The target is the bleomycin resistance protein from Nocardia.

Target sequence: MAAESSNLSAPVPILRIFDVAKAYEFYRDYLGFTVDWEHRFEPGLPLYAQVSRAAATLHLSEHHGDGTPGTTLWIAVDDIGALHAELASKQYGFARPGAPEDGPGGPGFEVTDPFGNTLRFAQPE

Starting nanobody, numbered sequentially along the chain: QWQLVESGGGLVQAGGSLRLSCTASGRTAILYADGWYRQTAGNEREWVAFITFTGNTYYADSVKGRFTISRDNAKNTVYLQMNSLKPEDTAVYYCARTEYSGGDKELLEYWGQGTPVTVSS

The predicted pose of the binder on its target:
Amino acid sequence: MAAESSNLSAPVPILRIFDVAKAYEFYRDYLGFTVDWEHRFEPGLPLYAQVSRAAATLHLSEHHGDGTPGTTLWIAVDDIGALHAELASKQYGFARPGAPEDGPGGPGFEVTDPFGNTLRFAQPE
Amino acid sequence: QWQLVESGGGLVQAGGSLRLSCTASGRTAILYADGWYRQTAGNEREWVAFITFTGNTYYADSVKGRFTISRDNAKNTVYLQMNSLKPEDTAVYYCARTEYSGGDKELLEYWGQGTPVTVSS
């Protein structure tokens, strides 16, 4: 209520990318994200975009200084087996999901995008 | 009420300098990028410069080395310092702000009403 501090919303990670086509192949085509919007101030300038899937929202940025290459995200998943099967059924040549393995956050696996960003999916217990 | 207001335009002789200001008023998103555009009579609006929310700057080739974009977050103001002005720089200059808000499915863009700059030979 009014006596409580302001609550935080879910974070929107900003991930550094270096090639839009390869980013969309990974996030949109492989991981099933939707591209919500794109922005360039002028054709040929760096892209900034929002992608989302269910409650997960990410920003993808070609701009220097946005995001740190090699960022890792932990993402909770309702059904890790179903997600793993979905990704394993696809013919994506740059990331192959290992079978889910037990870990501190529940069974999980990870995939890495072409730029070194890692998404760790886990099904909490 | 939310709006962008440019100021600082005017008449200047070739070789001179002007500093344009663009002050944003109203509620502001945390993530935004600001830019300057210019338009001459009978032509499409031309991009001049922009500055990202992290402070990276970019310039059109025609102004590189002569113009500098900067921002003062405390004053919610973006500037365009224009040096070594040429008659070709004569135009109405517009500032623009693009807000990047997480979760929203649409991009929000705001424009000022413009400030005229005339560079006499």
């Amino acid at each position: 209520m009014a006596a409580e501090s302001s609550n935080l919303s879910a974070p929107v990670p900003i991930l550094r990318i270096f090639d839009v086509a390869k980013a969309y192949e990974f996030y949109r085509d492989y991981l099933g994200f939707t591209v919500d919007w794109e922005h360039r101030f002028e054709p040929g300038l760096p892209l900034y975009a929002q992608v989302s899937r269910a409650a997960a929202t990410l920003h993808l940025s070609e701009h220097h200084g946005d995001g740190t290459p090699g960022t890792t995200l932990w993402i909770a998943v309702d059904d890790i087996g179903a997600l793993h099967a979905e990704l394993a059924s696809k013919q994506y040549g740059f990331a192959r999901p290992g079978a889910p393995e037990d870990g501190p956050g529940g069974p999980g696996f990870e995939v890495t995008d072409p730029f070194g960003n890692t998404l760790r999916f886990a099904q909490p217990e | 009420q939310w709006q962008l207001v440019e100021s600082g335009g005017g008449l200047v002789q070739a070789g001179g300098s002007l500093r344009l200001s663009c002050t944003a008023s109203g509620r502001t998103a945390i993530l935004y990028a600001d830019g300057w555009y210019r338009q001459t009579a009978g032509n499409e609006r031309e991009w001049v410069a922009f500055i990202t929310f992290t402070g990276n700057t970019y310039y059109a080739d025609s102004v590189k080395g002569r113009f500098t974009i900067s921002r003062d977050n405390a004053k919610n103001t973006v500037y365009l310092q224009m040096n070594s002005l040429k008659p070709e720089d004569t135009a109405v200059y517009y500032c623009a702000r693009t807000e990047y808000s997480g979760g929203d499915k649409e991009l929000l863009e705001y424009w000022g009403q413009g400030t005229p700059v005339t560079v006499s030979s």

All structures and outcomes here come from a predictive model, not from binding measurements.

The first mutant is G35W, in CDR1, where the glycine only grazes target F41. It comes out far behind the starting sequence in the prediction, and the model cannot place it reliably. There is probably no room for an indole ring so close to F41.

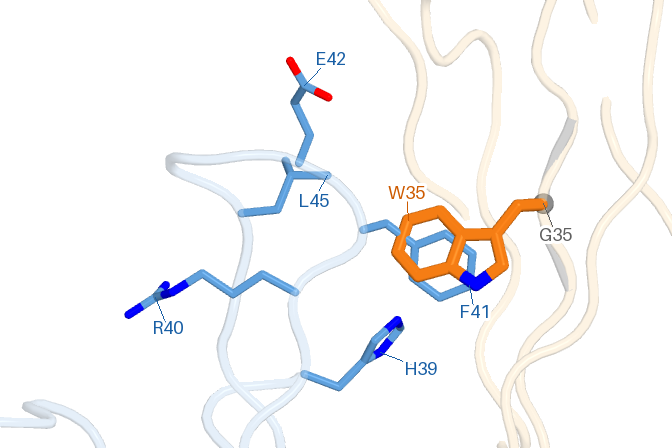
G35W laid onto the parent's pose, with the old residue gray, the new one orange, and target H39, R40, F41, E42 and L45 blue. Each close-up shows one of several predicted models, with close polar atoms joined by dashes; the text counts only contacts that most of the models share.

Y58F removes the hydroxyl from a CDR2 tyrosine that rests against target P46 and H63 and hydrogen-bonds to H63. Predicted affinity is much lower. No dependable pose emerges, which suggests that this parent sequence relies on the hydrogen bond to the histidine.

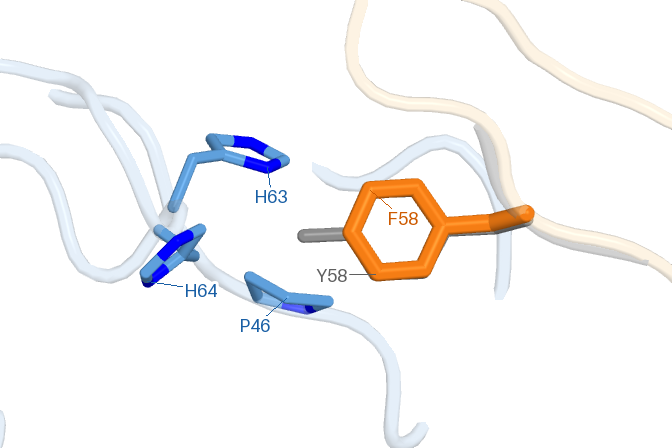
Y58F laid onto the parent's pose, beside target P46, H63 and H64.

S101L enlarges a CDR3 serine that lightly brushes target W37, Q50 and H59. The mutant underperforms in silico. The leucine only skims Q50, so it may add hydrophobic surface without finding anywhere to bury it.

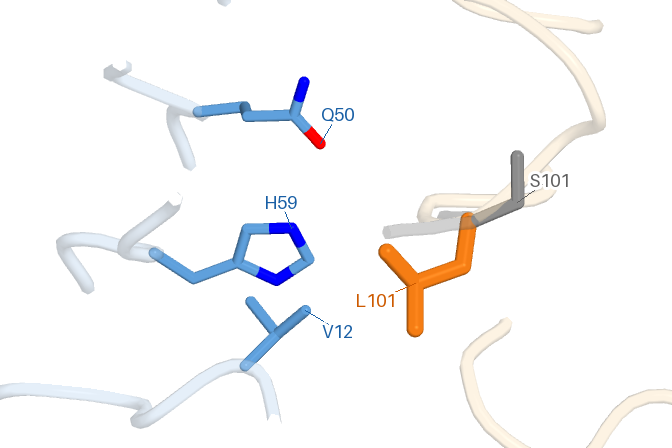
S101L with target V12, Q50 and H59.

F50Y adds a hydroxyl to a CDR2 ring lying against target F41, L45 and H63. Predicted affinity is higher, and this becomes the parent sequence. The tyrosine keeps those contacts and hydrogen-bonds to H63, while binder Y58 gives up its own bond to that residue. Position 50 may be the better place from which to hold the histidine.

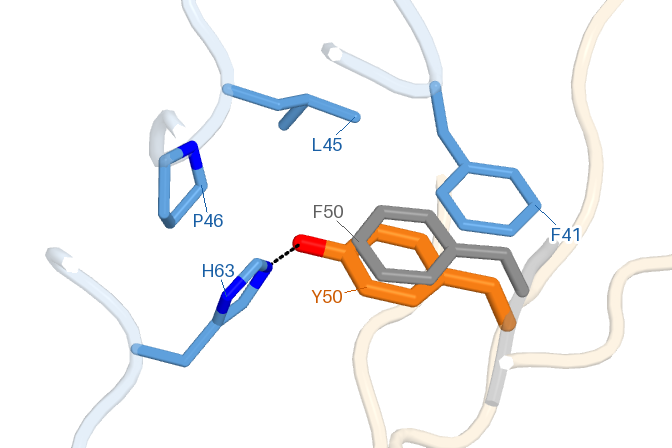
F50Y with target F41, L45, P46 and H63.

Y100F takes the hydroxyl from a CDR3 tyrosine that contacts target W37, H39 and Y48 and hydrogen-bonds to H39. By the model, it is far less likely to bind. The ring keeps its neighbors but loses the bond, and binder F53 loses contact with target D66. Packing alone seems insufficient here, probably because H39 needs a polar partner.

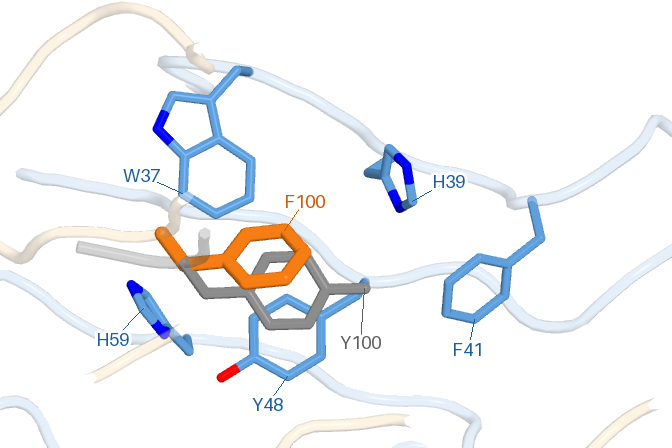
Y100F with target W37, H39, F41, Y48 and H59.

L107I alters a CDR3 leucine that sits against target W37 and H39. It is greatly inferior by the score. Isoleucine touches the same residues, although binder Y37 no longer packs against target F41. Branching nearer the backbone may disturb the fit, but the contacts do not readily explain so large a drop.

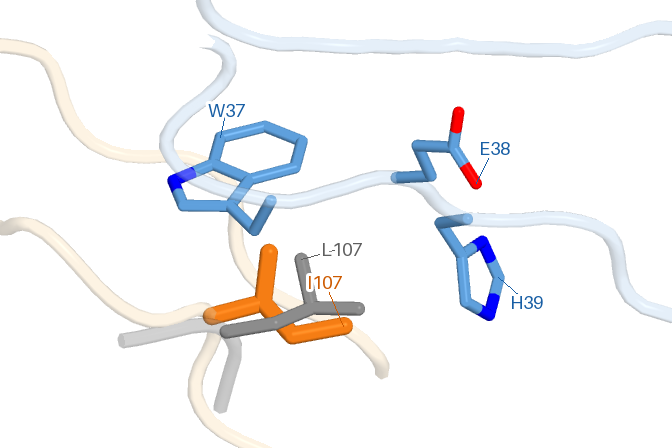
L107I with target W37, E38 and H39.

D34E lengthens a CDR1 aspartate that scarcely reaches target F41. It comes out behind in the prediction. Glutamate makes no more contact than aspartate, and the hydrogen bond to target H63 passes from binder Y50 back to Y58. The effect is probably indirect, through a small adjustment in how the nanobody sits.

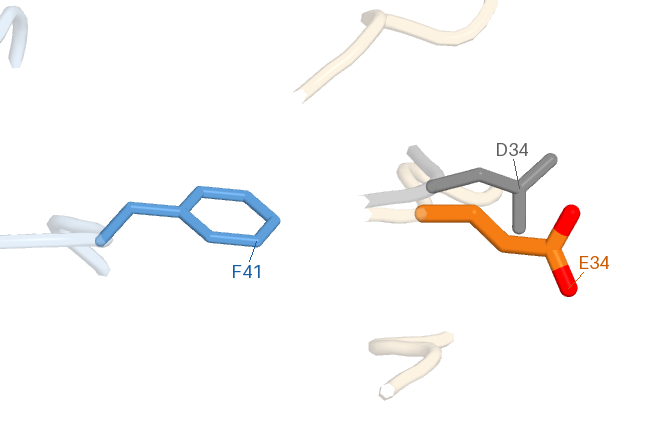
D34E beside target F41.

Y58L replaces the CDR2 tyrosine, which now lies against target P46 and H63 and hydrogen-bonds to the backbone of H64. Predicted affinity is about the same, and the parent sequence keeps Y58. Leucine only brushes target L45 and P46, and binder Y37 loses its packing with target F41. The contrast with Y58F may reflect the background: with Y50 now bonding to the histidine, the hydroxyl at 58 appears dispensable.

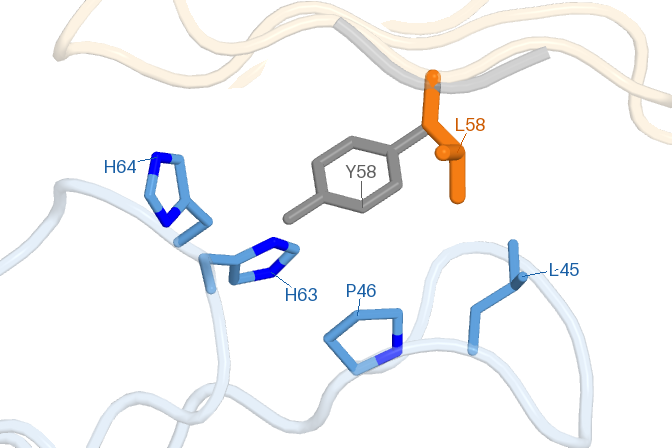
Y58L with target L45, P46, H63 and H64.

L107W puts a large aromatic in place of the CDR3 leucine on target W37 and H39. The mutant underperforms badly in silico. Tryptophan keeps both contacts and adds a hydrogen bond to the backbone of target E38, so the contacts do not account for the loss. Together with L107I, this suggests a site that is particular about shape.

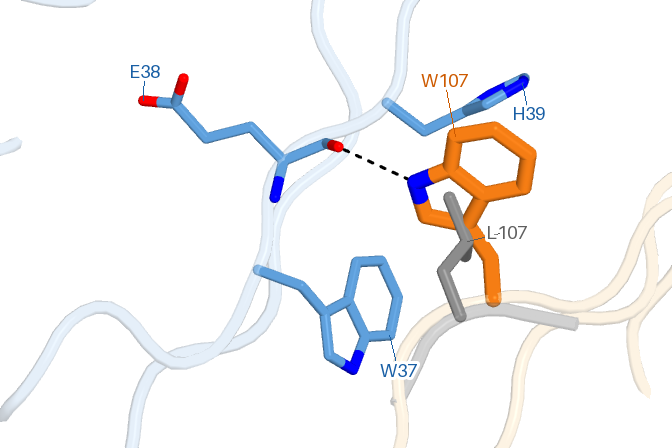
L107W with target W37, E38 and H39.

T52D introduces a negative charge at a CDR2 threonine that touches target H63. Predicted affinity is far lower, and the model finds no convincing arrangement of the complex. Repulsion from nearby target D66 is a plausible cause.

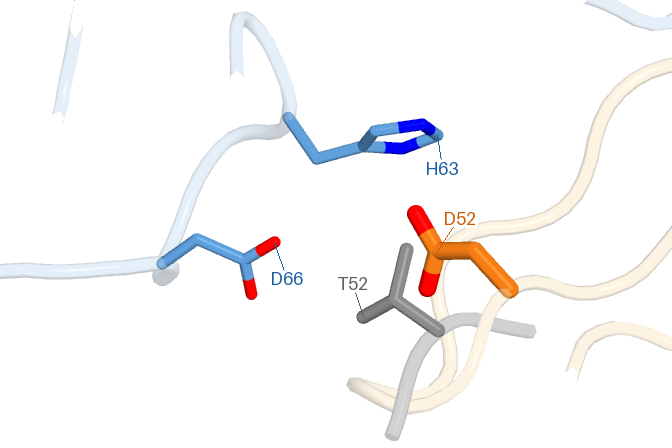
T52D with target H63 and D66.

K105P replaces a CDR3 lysine that lies against target D36, forms a salt bridge with it and hydrogen-bonds to target S52. It falls far behind in the prediction. Proline makes only a glancing contact with target W37, and binder Y37 and Y58 lose their packing with target F41 and H63, respectively. Losing the charge pair is a likely cause, and proline may also constrain the loop.

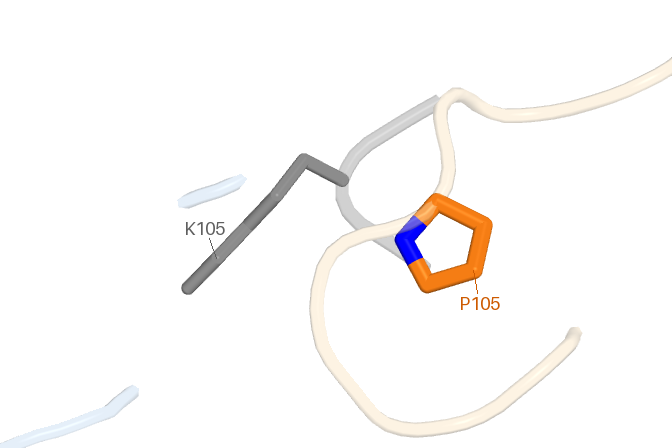
K105P, with the parent nanobody laid onto the mutant's pose.

F53Y adds a hydroxyl to a CDR2 phenylalanine in contact with target I14, Y48 and D66. The model finds it much less likely to bind. Only the D66 contact survives. The hydroxyl may be too bulky or too polar for the surface formed by I14 and Y48, turning the ring away.

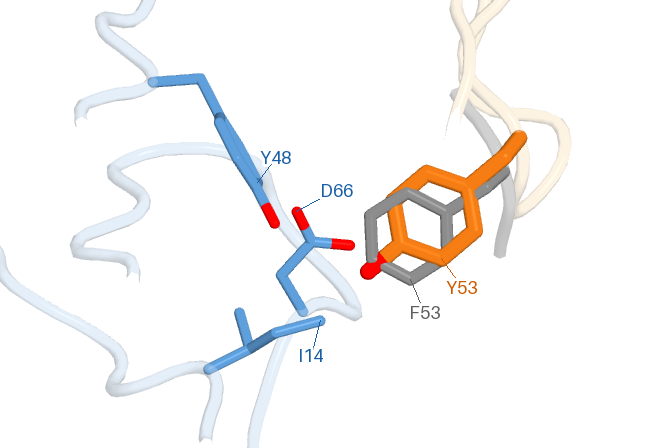
F53Y with target I14, Y48 and D66.

The next mutant combines A33R in CDR1, where alanine touches target F41, with L107H in CDR3, where leucine touches target W37 and H39. It is far inferior by the score and has no reliable pose. Arginine could crowd F41, and histidine could weaken a hydrophobic contact, but their effects cannot be separated.

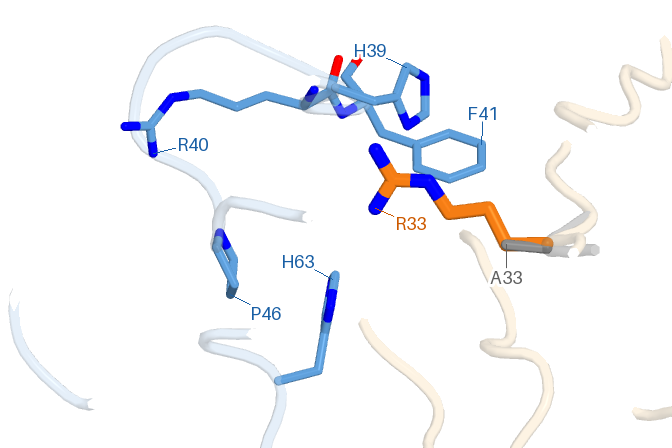
A33R laid onto the parent's pose, with target H39, R40, F41, P46 and H63.

T52W and D104Q also come together. The CDR2 threonine touches target H63, while the CDR3 aspartate makes backbone hydrogen bonds to target W37 and Q50. The mutant outperforms the parent sequence in silico, and both mutations are carried forward. Tryptophan spreads across target F41, Y48, H63 and D66 and hydrogen-bonds to D66, while glutamine preserves the backbone bonds. Binder T54 and T98 lose their hydrogen bonds to target D66 and H39, respectively, and binder K105 loses packing with target D36. The broad indole contact may outweigh these losses, though this mutant alone cannot assign the credit.

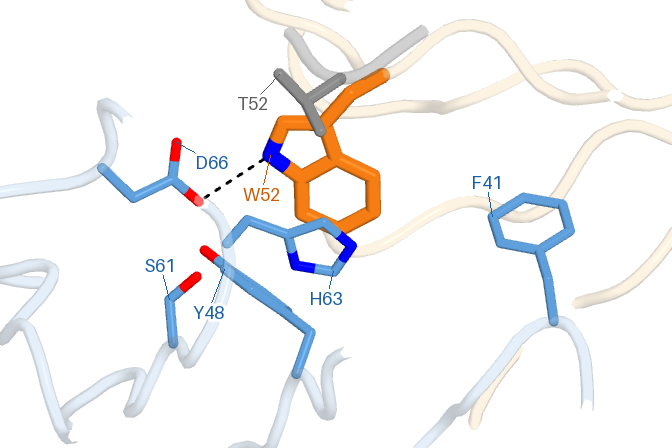
T52W with target F41, Y48, S61, H63 and D66.

T98V swaps a hydroxyl for a methyl group in a CDR3 residue that rests on target H39. It comes out ahead in the prediction and becomes the parent sequence. Valine touches both H39 and target F41. Since the threonine has already lost its hydrogen bond to H39, a nonpolar group of similar size probably suits these rings better.

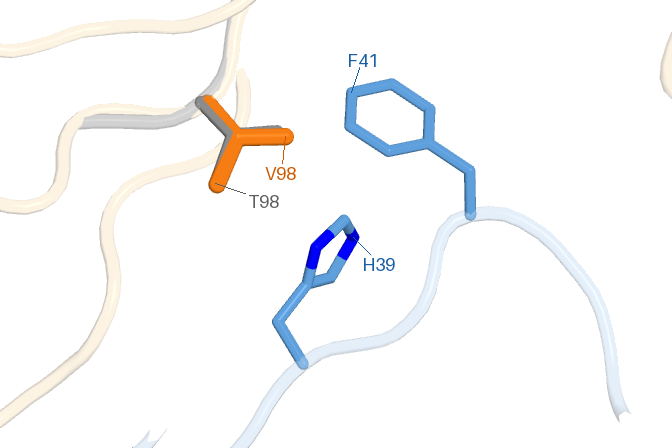
T98V with target H39 and F41.

Y58L is now made in this background, where the tyrosine contacts target P46 and H63. It is roughly level by the score and is not retained. Leucine settles against target L45, while target F41 gains contact with binder W52 and loses it with V98. Again, position 58 seems tolerant when Y50 is present.

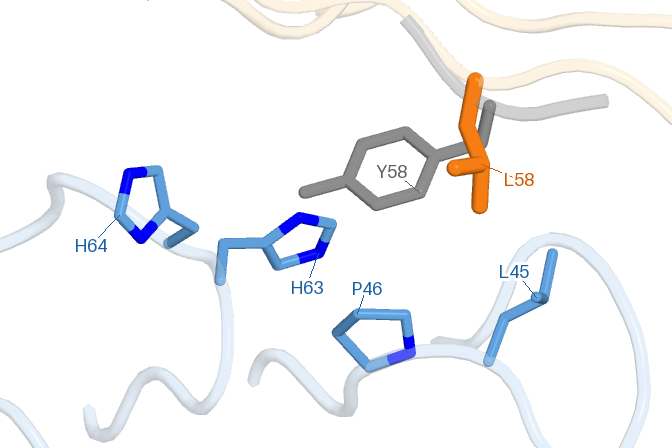
Y58L beside target L45, P46, H63 and H64.

K105F places an aromatic ring where the CDR3 lysine forms a salt bridge with target D36 and a hydrogen bond with target S52. Predicted affinity is much lower. Phenylalanine meets target V12 instead and makes a backbone hydrogen bond to target W37. The pose shifts, and among other rearrangements binder W47, F53 and Y58 part from target F41, Y48 and P46, respectively. As with proline, the missing polar interactions of the lysine are the likely cause.

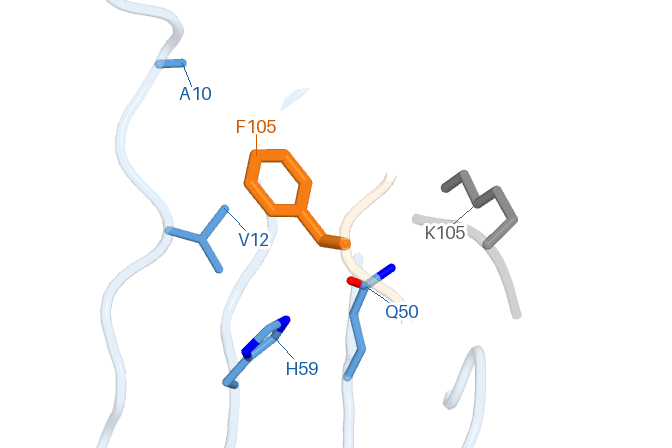
K105F, with the parent nanobody laid onto the mutant's pose, near target A10, V12, Q50 and H59.

W52T restores threonine in place of the CDR2 tryptophan, which at this point covers target Y48, H63 and D66 and hydrogen-bonds to D66. The mutant is less likely to bind, by the model. Threonine reaches only H63, although binder T54 recovers its bond to D66. Because Q104 stays in place, this comparison isolates a benefit from tryptophan, probably its wider contact. The contribution of D104Q remains unknown.

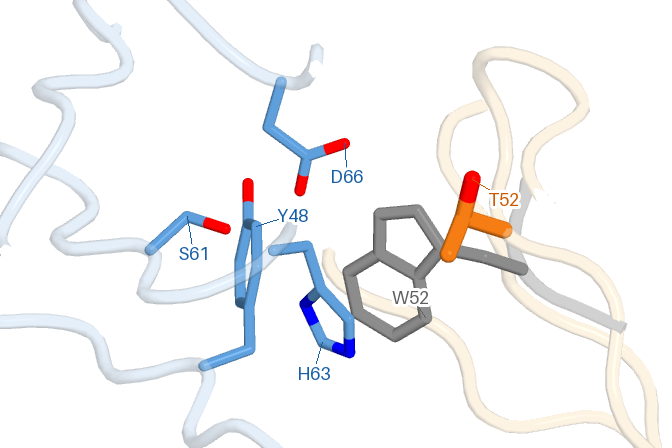
W52T with target Y48, S61, H63 and D66.

The best design overall carries F50Y, T52W, T98V and D104Q. It comes out far ahead of the starting nanobody in the prediction, with a confidently modelled interface.

Final sequence: QWQLVESGGGLVQAGGSLRLSCTASGRTAILYADGWYRQTAGNEREWVAYIWFTGNTYYADSVKGRFTISRDNAKNTVYLQMNSLKPEDTAVYYCARVEYSGGQKELLEYWGQGTPVTVSS

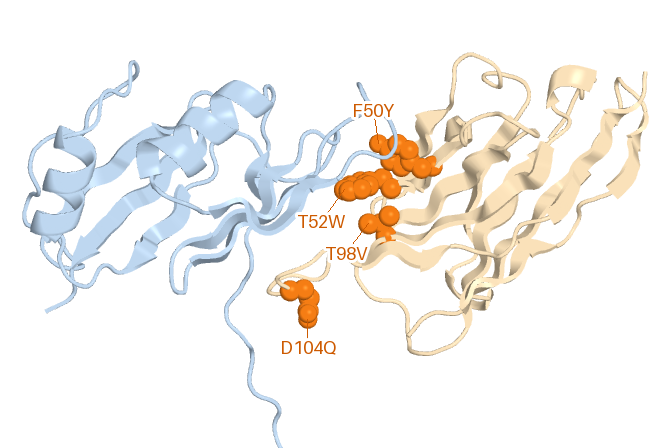
The final complex, with the target pale blue, the nanobody pale orange and the mutated side chains as orange spheres.

Against this target, the predictions favor aromatic CDR2 side chains with well-placed polar groups. Y50 covers target F41 and L45 while bonding to H63, and W52 covers target Y48 and H63 while bonding to D66. Position 53 does better with phenylalanine than with tyrosine. Binder A33 and the framework residues Y37 and W47 complete the surroundings of target F41.

Along the target's strands, the predictions favor a CDR3 with nonpolar V98 against target H39, Y100 hydrogen-bonded to that histidine, and L107 against target W37 and H39. Position 104 makes backbone bonds as either aspartate or glutamine, and K105 supplies the positive charge for target D36.

The model disfavors added bulk at binder positions 34, 35 and 101, a negative charge at 52, loss of the Y100 hydroxyl or the K105 amine, and isoleucine or tryptophan at 107. Position 58 accepts leucine when Y50 is there to partner target H63.